# Tuning an antibody Fv against a cold-shock protein

The target, a cold-shock protein from Lactobacillaceae: MFTGKVTNFDAKKGYGFIEDEKGERYFAFITSFKNRDEKRIVNNCEVEFEVAPGLKGPQAVNINLL

The starting Fv (heavy chain H:, light chain L:, each numbered sequentially): VH: EVQLVESGGGLVQPGGSLRLSCAASGFDIDDYIMHWVRQSPGKGLEWVARIHPSNGITRYADSVKGRFTISADTSKNTAYLQMNSLRAEDTAIYYCSRPTDSGYPSMGYWGQGTLVTVSS VL: DIQMTQSPILLSASVGDRVTITCRASQDRWNDVAWYQQRTNGSPRLLIYSATNLQSGVPSRFSGSRSGTDFTLTISSLQPEDEADYYCQQSHGGRYTFGAGTKVEIK

Folding the sequences together gives this model.
Amino acid sequence: MFTGKVTNFDAKKGYGFIEDEKGERYFAFITSFKNRDEKRIVNNCEVEFEVAPGLKGPQAVNINLL
Amino acid sequence: EVQLVESGGGLVQPGGSLRLSCAASGFDIDDYIMHWVRQSPGKGLEWVARIHPSNGITRYADSVKGRFTISADTSKNTAYLQMNSLRAEDTAIYYCSRPTDSGYPSMGYWGQGTLVTVSS
Amino acid sequence: DIQMTQSPILLSASVGDRVTITCRASQDRWNDVAWYQQRTNGSPRLLIYSATNLQSGVPSRFSGSRSGTDFTLTISSLQPEDEADYYCQQSHGGRYTFGAGTKVEIK
Repeated sequence: MFTGKVTNFDAKKGYGFIEDEKGERYFAFITSFKNRDEKRIVNNCEVEFEVAPGLKGPQAVNINLL
Repeated sequence: EVQLVESGGGLVQPGGSLRLSCAASGFDIDDYIMHWVRQSPGKGLEWVARIHPSNGITRYADSVKGRFTISADTSKNTAYLQMNSLRAEDTAIYYCSRPTDSGYPSMGYWGQGTLVTVSS
Repeated sequence: DIQMTQSPILLSASVGDRVTITCRASQDRWNDVAWYQQRTNGSPRLLIYSATNLQSGVPSRFSGSRSGTDFTLTISSLQPEDEADYYCQQSHGGRYTFGAGTKVEIK
């Protein structure tokens, strides 16, 4: 289980990024947010997530607001 | 109108148990992280526990871990705090709270609190 | 856990004074900081969220600022109804820590 903050989120495009405290960046689709959290995504909100391989590098999945 | 109403406080002996309720109205608790925060006489505020009701994920302050259980019944729109193995230092007013409508963790709504006294 | 050292413990000031309350976080992390007011016999009331943002319905004389690990609540012109206890609160990693509180009295 990883933790990070949402960055550069674009609700119209349906994706953004999560950055951990070490500066590692994870691609995040809005559909990967769980538990109705996608309605409240704002930049710099803290999340927990799992990591999966993605086309453009590591991808965040099973994302929950903290 | 968002409202939170705590109940279930009272006098209990050390080692005893008590269950607090937080009845919510004006919103669906399934949509929000719900918190318990306590305030002891002469002391400040202390966060106790949180629950994400839609998935049941919980977190606890170290001071209560293993003794307290936060839960939610979304059909009754109510959160609960089961307190076991109570100690004198658990004496406090217990508030439930809910964040604002943003994704920031700030606690925008609070109940009136319910008093728990742990004394022999 | 990240500790919040709040000062002063007690502040006595006159109506119209500029009042400043400070909290310092023990670590420079993603400290999301909120400020709360609590009047005698009342529940906490959110004043400031995300260090600098004024909550809806809170008078504009309240403001928040951040410099590194130092967080400040300012009341630009103290009013009688501002007599209360004030708390900062940080959050990080789904855990929360409050400062010890500041009692503001009108002299």

All structures and binding outcomes here are computed, and none has been tested experimentally.

## Candidate 1

Q: True or false: with H:Arg50Ile and L:Arg29Tyr, the binder no longer binds as well as the starting design.

A: True, it is predicted to bind less well. The mutations remove positive charges from CDR-H2 and CDR-L1. Neither version settles into a reliable pose, so contacts cannot explain the drop. The starting sequence remains the working design.

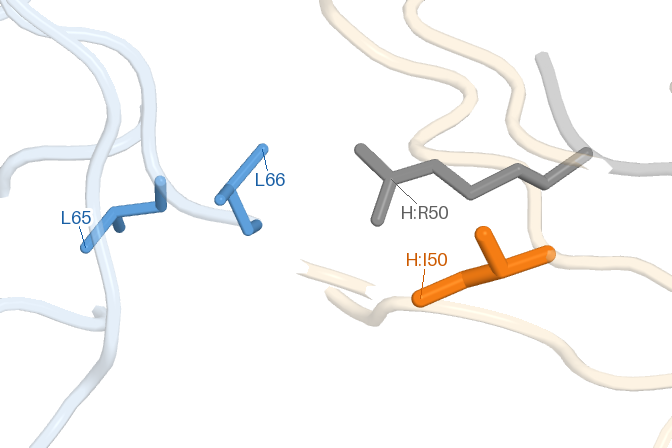
H:Arg50Ile with target Leu65 and Leu66, showing the old side chain in gray, the new one in orange and target residues in blue. Here and below, any dashes link polar atoms that lie close in one sampled model; a bond that most other predictions lack is treated as absent in the text.

## Candidate 2

Q: Is L:Gly93Leu with L:Gly94Arg an upgrade?

A: No, a predicted downgrade, and it is set aside. Two flexible CDR-L3 glycines gain large side chains, which may restrict the loop, but the pose is still too uncertain to interpret.

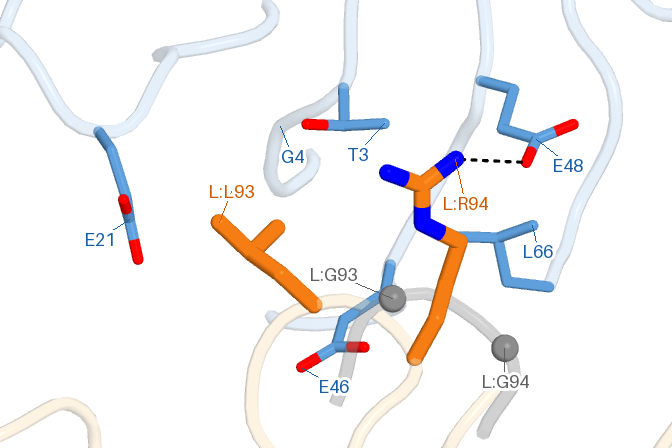
L:Gly93Leu and L:Gly94Arg with target Thr3, Glu21, Glu46 and Glu48.

## Candidate 3

Q: L:Gly94Leu alone: good idea or bad idea for binding?

A: Bad idea; modelled binding drops, and the glycine stays. Again there is no dependable pose, though the result hints that this CDR-L3 position dislikes bulk.

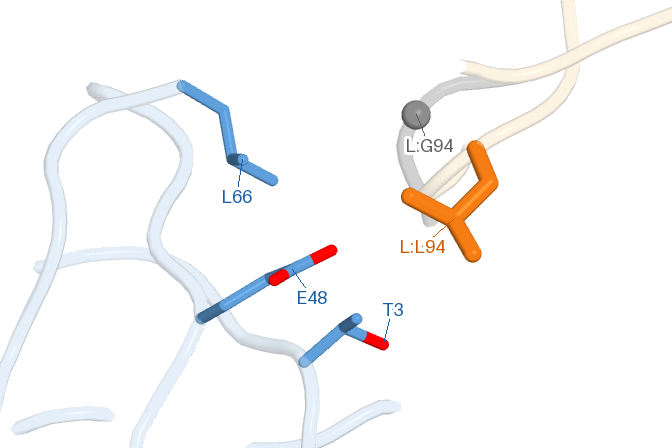
L:Gly94Leu with target Thr3, Glu48 and Leu66, the old binder laid onto the new pose.

## Candidate 4

Q: How does binding shift, if at all, with H:His52Arg and H:Arg59Lys?

A: The prediction shifts sharply upward, and this becomes the working design. A credible pose now appears, with both CDR-H2 mutations in contact. H:Arg52 lies against target Leu65 and hydrogen-bonds to the backbone of Leu66, the target's last residue. H:Lys59 forms a salt bridge with target Glu48.

Arginine seems suited to this spot because its long stem can rest on a leucine while its tip donates hydrogen bonds. Since the mutations arrive together, neither can claim the gain alone.

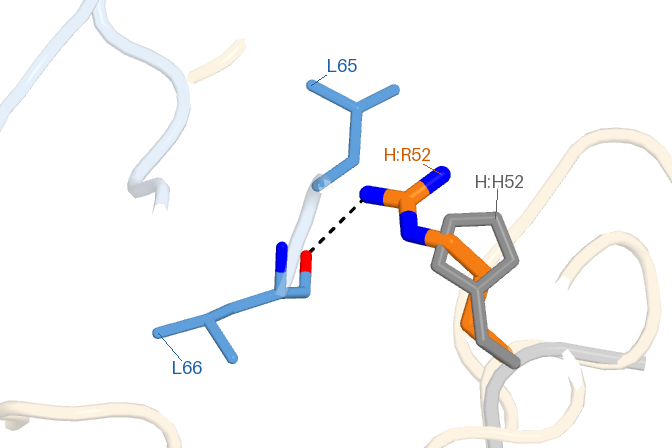
H:His52Arg with target Leu65 and Leu66, the old binder laid onto the new pose.

## Candidate 5

Q: What do H:Asp30Glu and L:Gly94Phe do to target engagement?

A: Engagement is probably much weaker, so both are dropped. In CDR-H1, H:Asp30 holds target Arg40 through a salt bridge and a backbone hydrogen bond, whereas the glutamate only grazes it. L:Gly94 loses its backbone hydrogen bond to target Glu46, which the phenylalanine scarcely reaches. New packing of H:Arg52 on target Leu66 and L:Arg29 on target Glu21 evidently does not compensate.

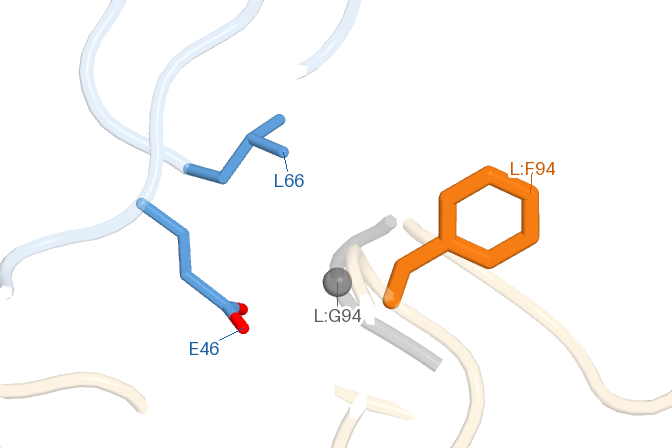
L:Gly94Phe with target Glu46 and Leu66.

## Candidate 6

Q: Were the binder to carry H:Asp31Glu and L:Gly93Lys, how would it fare against the working design?

A: Likely on par, and neither is adopted. In CDR-H1, H:Glu31 keeps the aspartate's salt bridge to target Arg40, suggesting that either acid can reach it. L:Lys93 trades the glycine's backbone hydrogen bond to target Glu46 for packing on Thr3, while H:Arg52 adds contact with target Leu66. These changes may roughly cancel.

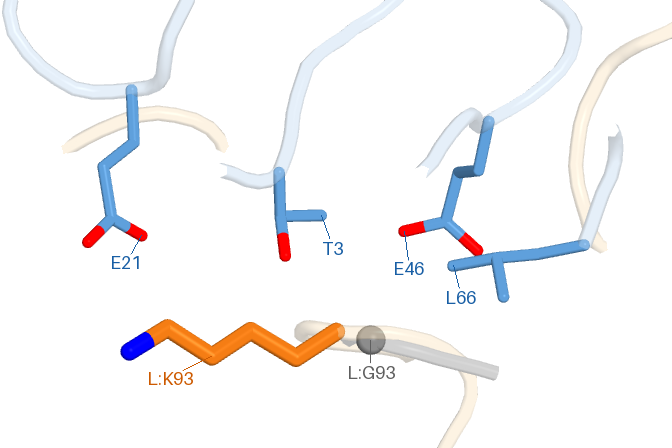
L:Gly93Lys with target Thr3, Glu21, Glu46 and Leu66.

## Candidate 7

Q: True or false: with H:Asp30Glu alone, the binder no longer binds as well as the working design.

A: False; it is predicted to bind about as well, and the aspartate stays. The longer acid keeps the salt bridge to target Arg40 but loses the backbone hydrogen bond, and H:Arg52 again packs on target Leu66. Since this mutation is tolerated alone, candidate 5's large loss points to L:Gly94Phe, or to the combination.

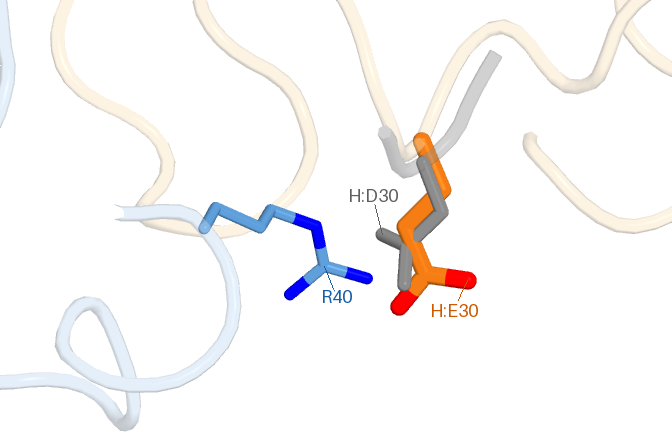
H:Asp30Glu with target Arg40.

## Candidate 8

Q: Is H:Asp30Asn an upgrade?

A: No, more of a predicted sidegrade, and it is not kept. The neutral amide gives up the salt bridge to target Arg40 but retains the backbone hydrogen bond. H:Ser54 gains a hydrogen bond to target Asp37, and H:Arg52 packs on Leu66. Charge at H:30 appears dispensable, perhaps because H:Asp31 also serves Arg40.

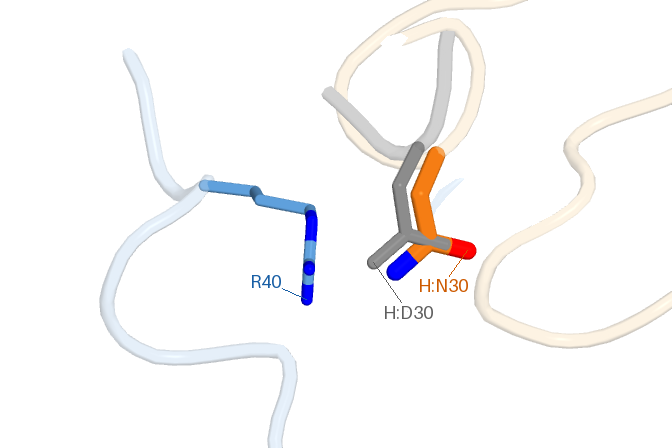
H:Asp30Asn with target Arg40.

## Candidate 9

Q: H:Arg52Lys with H:Tyr104Arg: good idea or bad idea?

A: Bad idea; computed affinity falls, and both are discarded. H:Lys52 still rests on target Leu65 but misses the hydrogen bond to Leu66's backbone. In CDR-H3, H:Tyr104 packs against and hydrogen-bonds to target Asn44, while the arginine finds no lasting partner.

H:Ile33 and H:Asn55 also lose packing on target Leu66 and Asn35, respectively, although H:Asp30 and H:Ser54 pick up target Arg36. Either mutation could be responsible.

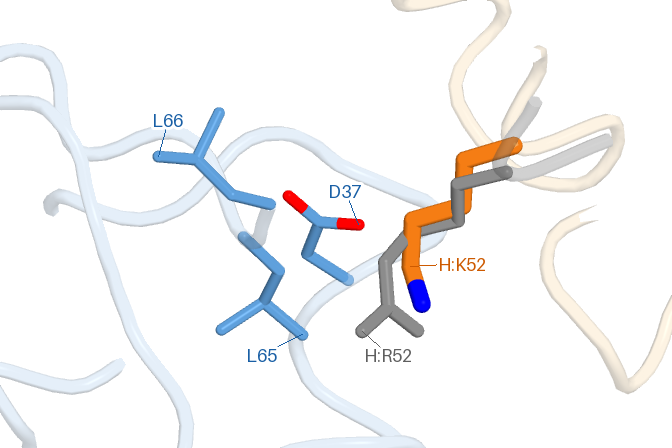
H:Arg52Lys with target Asp37, Leu65 and Leu66.

## Candidate 10

Q: How does binding shift, if at all, with H:Arg52His and H:Asn55Ser?

A: The prediction shifts steeply downward, and the working design stands. No reliable pose survives. Besides H:Arg52's hold on the target's tail, the pair removes H:Asn55, a CDR-H2 residue that packs on target Asn35 and Asp37 and hydrogen-bonds to Asp37 and Leu65's backbone. The shorter replacements may not span those gaps. H:Lys59 is still present, so it cannot secure the pose here.

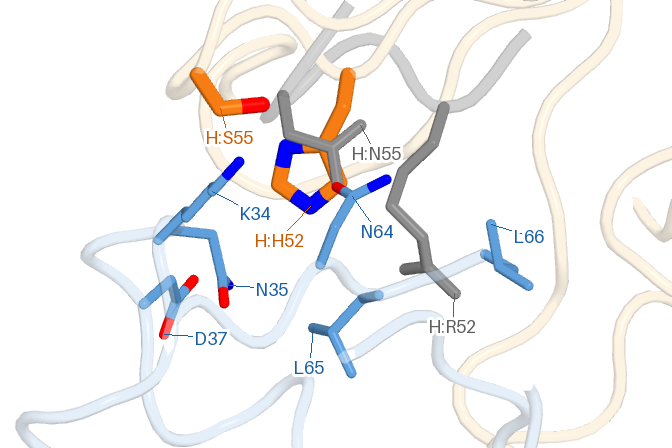
H:Asn55Ser and H:Arg52His with target Asn35, Asp37, Leu65 and Leu66.

## Candidate 11

Q: What does H:Gly103Ser do to target engagement?

A: Engagement is probably stronger, and the serine joins the working design. This CDR-H3 glycine only brushes target Val42 through Cys45. Serine hydrogen-bonds to the backbone of target Asn43 and uses its own backbone to bond with Asn44. A small hydroxyl seems to fit this polar loop well enough to outweigh the loss of H:Tyr104's hydrogen bond and packing with Asn44.

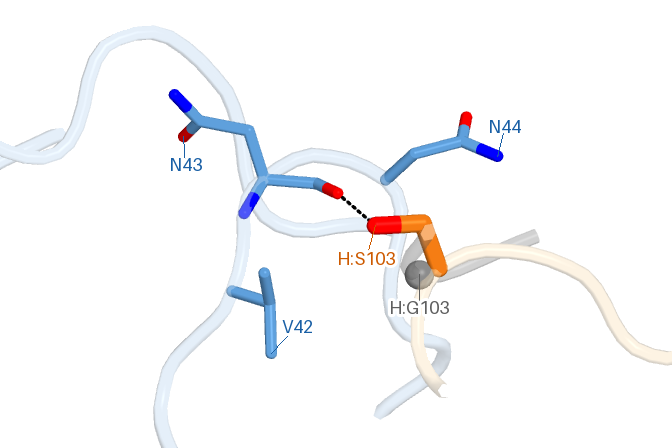
H:Gly103Ser with target Val42, Asn43 and Asn44.

## Candidate 12

Q: With H:Tyr104Lys and L:Gly94Lys, how would the binder fare against the working design?

A: Likely far worse, so neither is kept. H:Tyr104 now only skims target Asn44, and its replacement makes no stable contact. L:Gly94 lightly touches target Glu46 and Leu66; the lysine brushes Thr3 and Leu66 without pairing with the acid.

The clearer losses are next door or across the site: H:Ser103's bond to target Asn44 and L:Asp32's salt bridge to target Lys5. The mutations may disturb the loops around them.

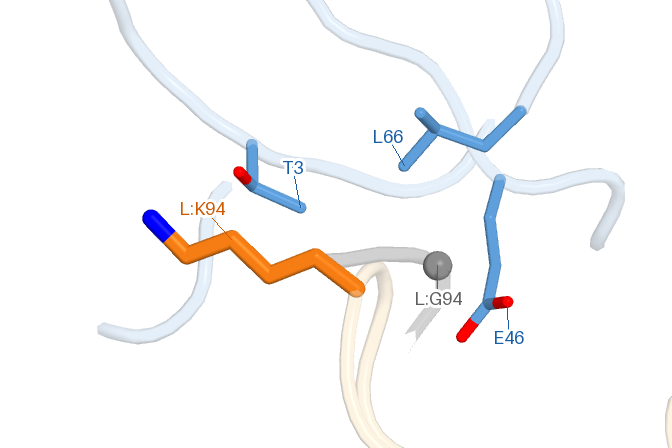
L:Gly94Lys with target Thr3, Glu46 and Leu66.

## Candidate 13

Q: True or false: with H:Arg52Met, the binder no longer binds as well as the working design.

A: True, it is predicted to bind far less well, and arginine stays. Methionine is long but lacks a hydrogen-bond donor in its side chain. It loses both target Leu65 and Leu66 and merely grazes Asp37.

H:Asp30's salt bridge and H:Ser54's packing with target Arg40 also go, as does H:Ser103's bond to Asn44, while H:Asp31 gains a backbone hydrogen bond to Arg40. This single mutation suggests that H:Arg52 positions much of the heavy chain.

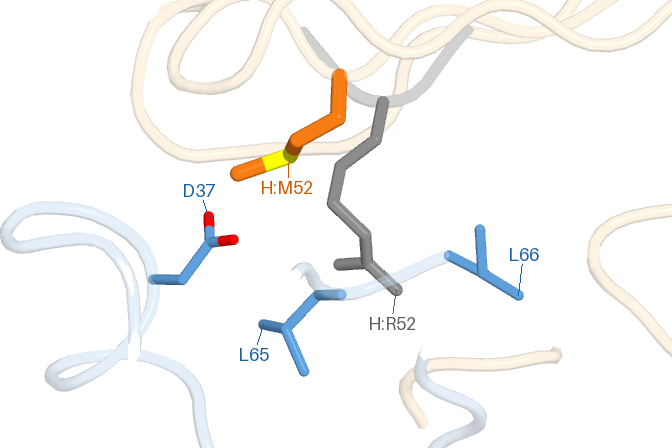
H:Arg52Met with target Asp37, Leu65 and Leu66.

## Candidate 14

Q: Is H:Asn55Thr an upgrade?

A: No, a predicted downgrade, and it is dropped. Asparagine links target Asp37 and Leu65's backbone through hydrogen bonds, whereas the shorter, branched threonine only packs on Asn35. H:Arg50 loses contact with target Leu66 and L:Trp30 with target Asp20, though H:Asp31 gains a salt bridge to target Lys39. The amide's reach probably matters more than polarity alone.

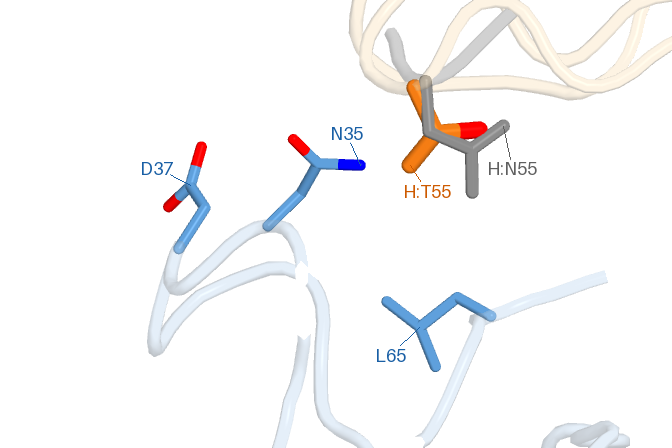
H:Asn55Thr with target Asn35, Asp37 and Leu65.

## Candidate 15

Q: H:Arg52Tyr with H:Asn55His: good idea or bad idea?

A: Bad idea; modelled binding plunges, and both are rejected. The pose becomes unreliable once rings replace the two residues that hydrogen-bond to the backbone of target Leu65 and Leu66. The rings may be unable to reproduce that geometry, though their separate effects are unknown.

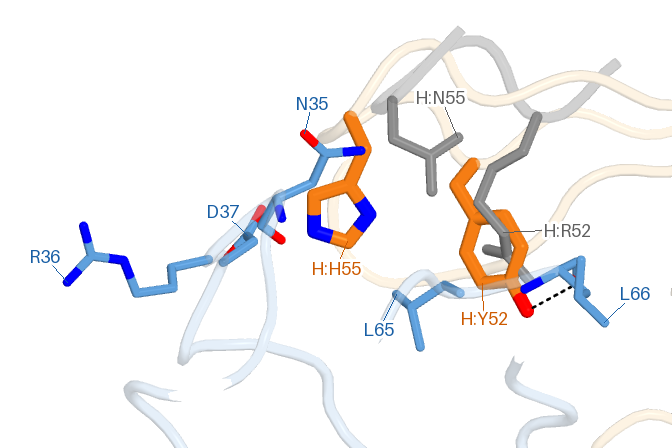
H:Asn55His and H:Arg52Tyr with target Asn35, Asp37, Leu65 and Leu66.

## Candidate 16

Q: How does binding shift, if at all, with H:Ile33Val?

A: The prediction shifts upward, and the valine enters the working design. This CDR-H1 isoleucine packs on target Leu66, which the smaller valine hardly touches. Meanwhile, target Arg36 gains a salt bridge from H:Asp30 and a backbone hydrogen bond from H:Ser54. Trimming one methyl group may let the loops settle toward Arg36. Those contacts also appear in candidate 9, however, so they do not guarantee a gain.

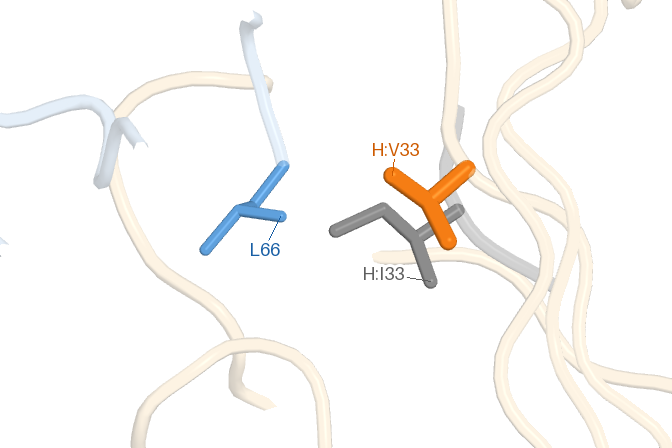
H:Ile33Val with target Leu66.

## Candidate 17

Q: What does H:Ser103Tyr do to target engagement?

A: Engagement is probably weaker, so serine stays. Tyrosine packs on target Arg40 and Val42 but forfeits the hydrogen bonds to Asn43 and Asn44, and L:His92 loses its packing on target Thr3. With glycine also trailing serine, the position seems to reward a short polar side chain.

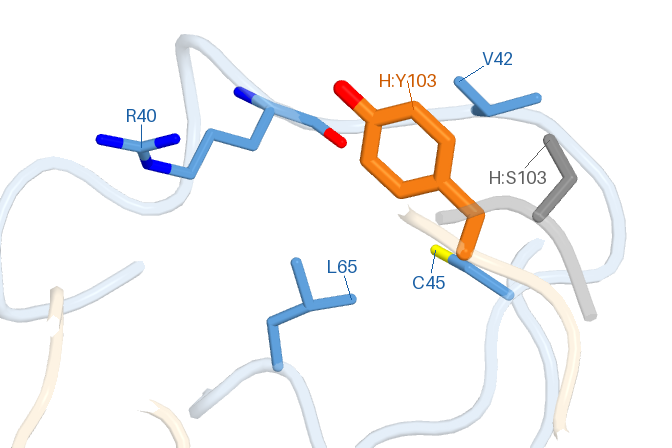
H:Ser103Tyr with target Arg40, Val42, Cys45 and Leu65, the old binder laid onto the new pose.

## Candidate 18

Q: Were the binder to carry H:Tyr104Thr, how would it fare against the working design?

A: Likely worse, and tyrosine is retained. The ring makes only glancing contact with target Asn44, and threonine has no steady contact. Yet H:Ser103 loses its hydrogen bonds to both Asn43 and Asn44, suggesting that the tyrosine supports the loop that presents the serine.

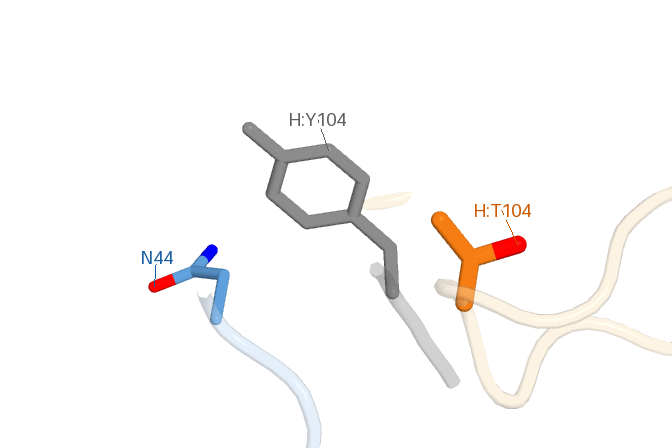
H:Tyr104Thr with target Asn44.

## What the predictions favor

The best design is candidate 16, carrying H:Ile33Val, H:His52Arg, H:Arg59Lys and H:Gly103Ser. It has a confidently modelled interface and is predicted to bind far better than the start.

Its sequence: VH: EVQLVESGGGLVQPGGSLRLSCAASGFDIDDYVMHWVRQSPGKGLEWVARIRPSNGITKYADSVKGRFTISADTSKNTAYLQMNSLRAEDTAIYYCSRPTDSSYPSMGYWGQGTLVTVSS VL: DIQMTQSPILLSASVGDRVTITCRASQDRWNDVAWYQQRTNGSPRLLIYSATNLQSGVPSRFSGSRSGTDFTLTISSLQPEDEADYYCQQSHGGRYTFGAGTKVEIK

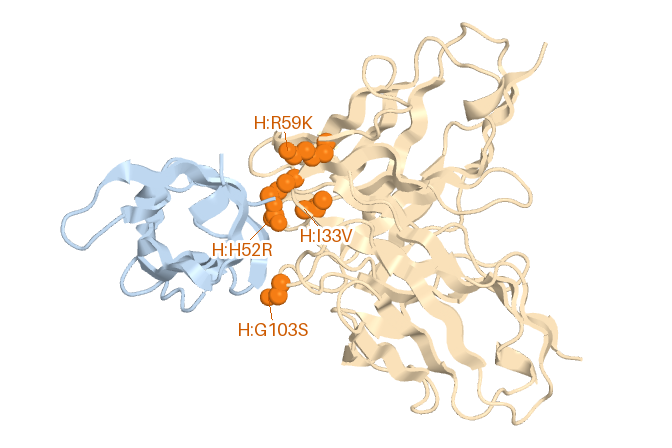
The final complex, with the target in pale blue, the binder in pale orange and side chains that differ from the start as orange spheres.

The predictions favor gripping the target's C-terminal tail with CDR-H2. H:Arg52 and H:Asn55 hydrogen-bond to its backbone, with the asparagine also reaching target Asp37. Around them, H:Arg50 packs on target Leu66, H:Ile57 packs on Asn64 and H:Lys59 pairs with Glu48.

Target Arg36 and Arg40 are met by H:Asp30, H:Asp31 and H:Ser54, with some freedom: H:30 tolerates glutamate or asparagine. Valine is preferred to isoleucine at H:33. The target's Asn43–Asn44 loop favors a small hydroxyl at H:103, apparently supported by tyrosine at H:104.

On the light chain, L:Arg29 and L:His92 engage target Glu21, and L:Asp32 pairs with Lys5 despite sitting near the like-charged Glu46. L:Trp30 lies across target Thr3 to Lys5, and L:Gly93's backbone bonds to Glu46.

The predictions argue against replacing H:Arg52, H:Asn55 or H:Tyr104, putting a large ring at H:103, or adding bulk at L:Gly94, although most of the evidence at L:94 comes from paired mutations.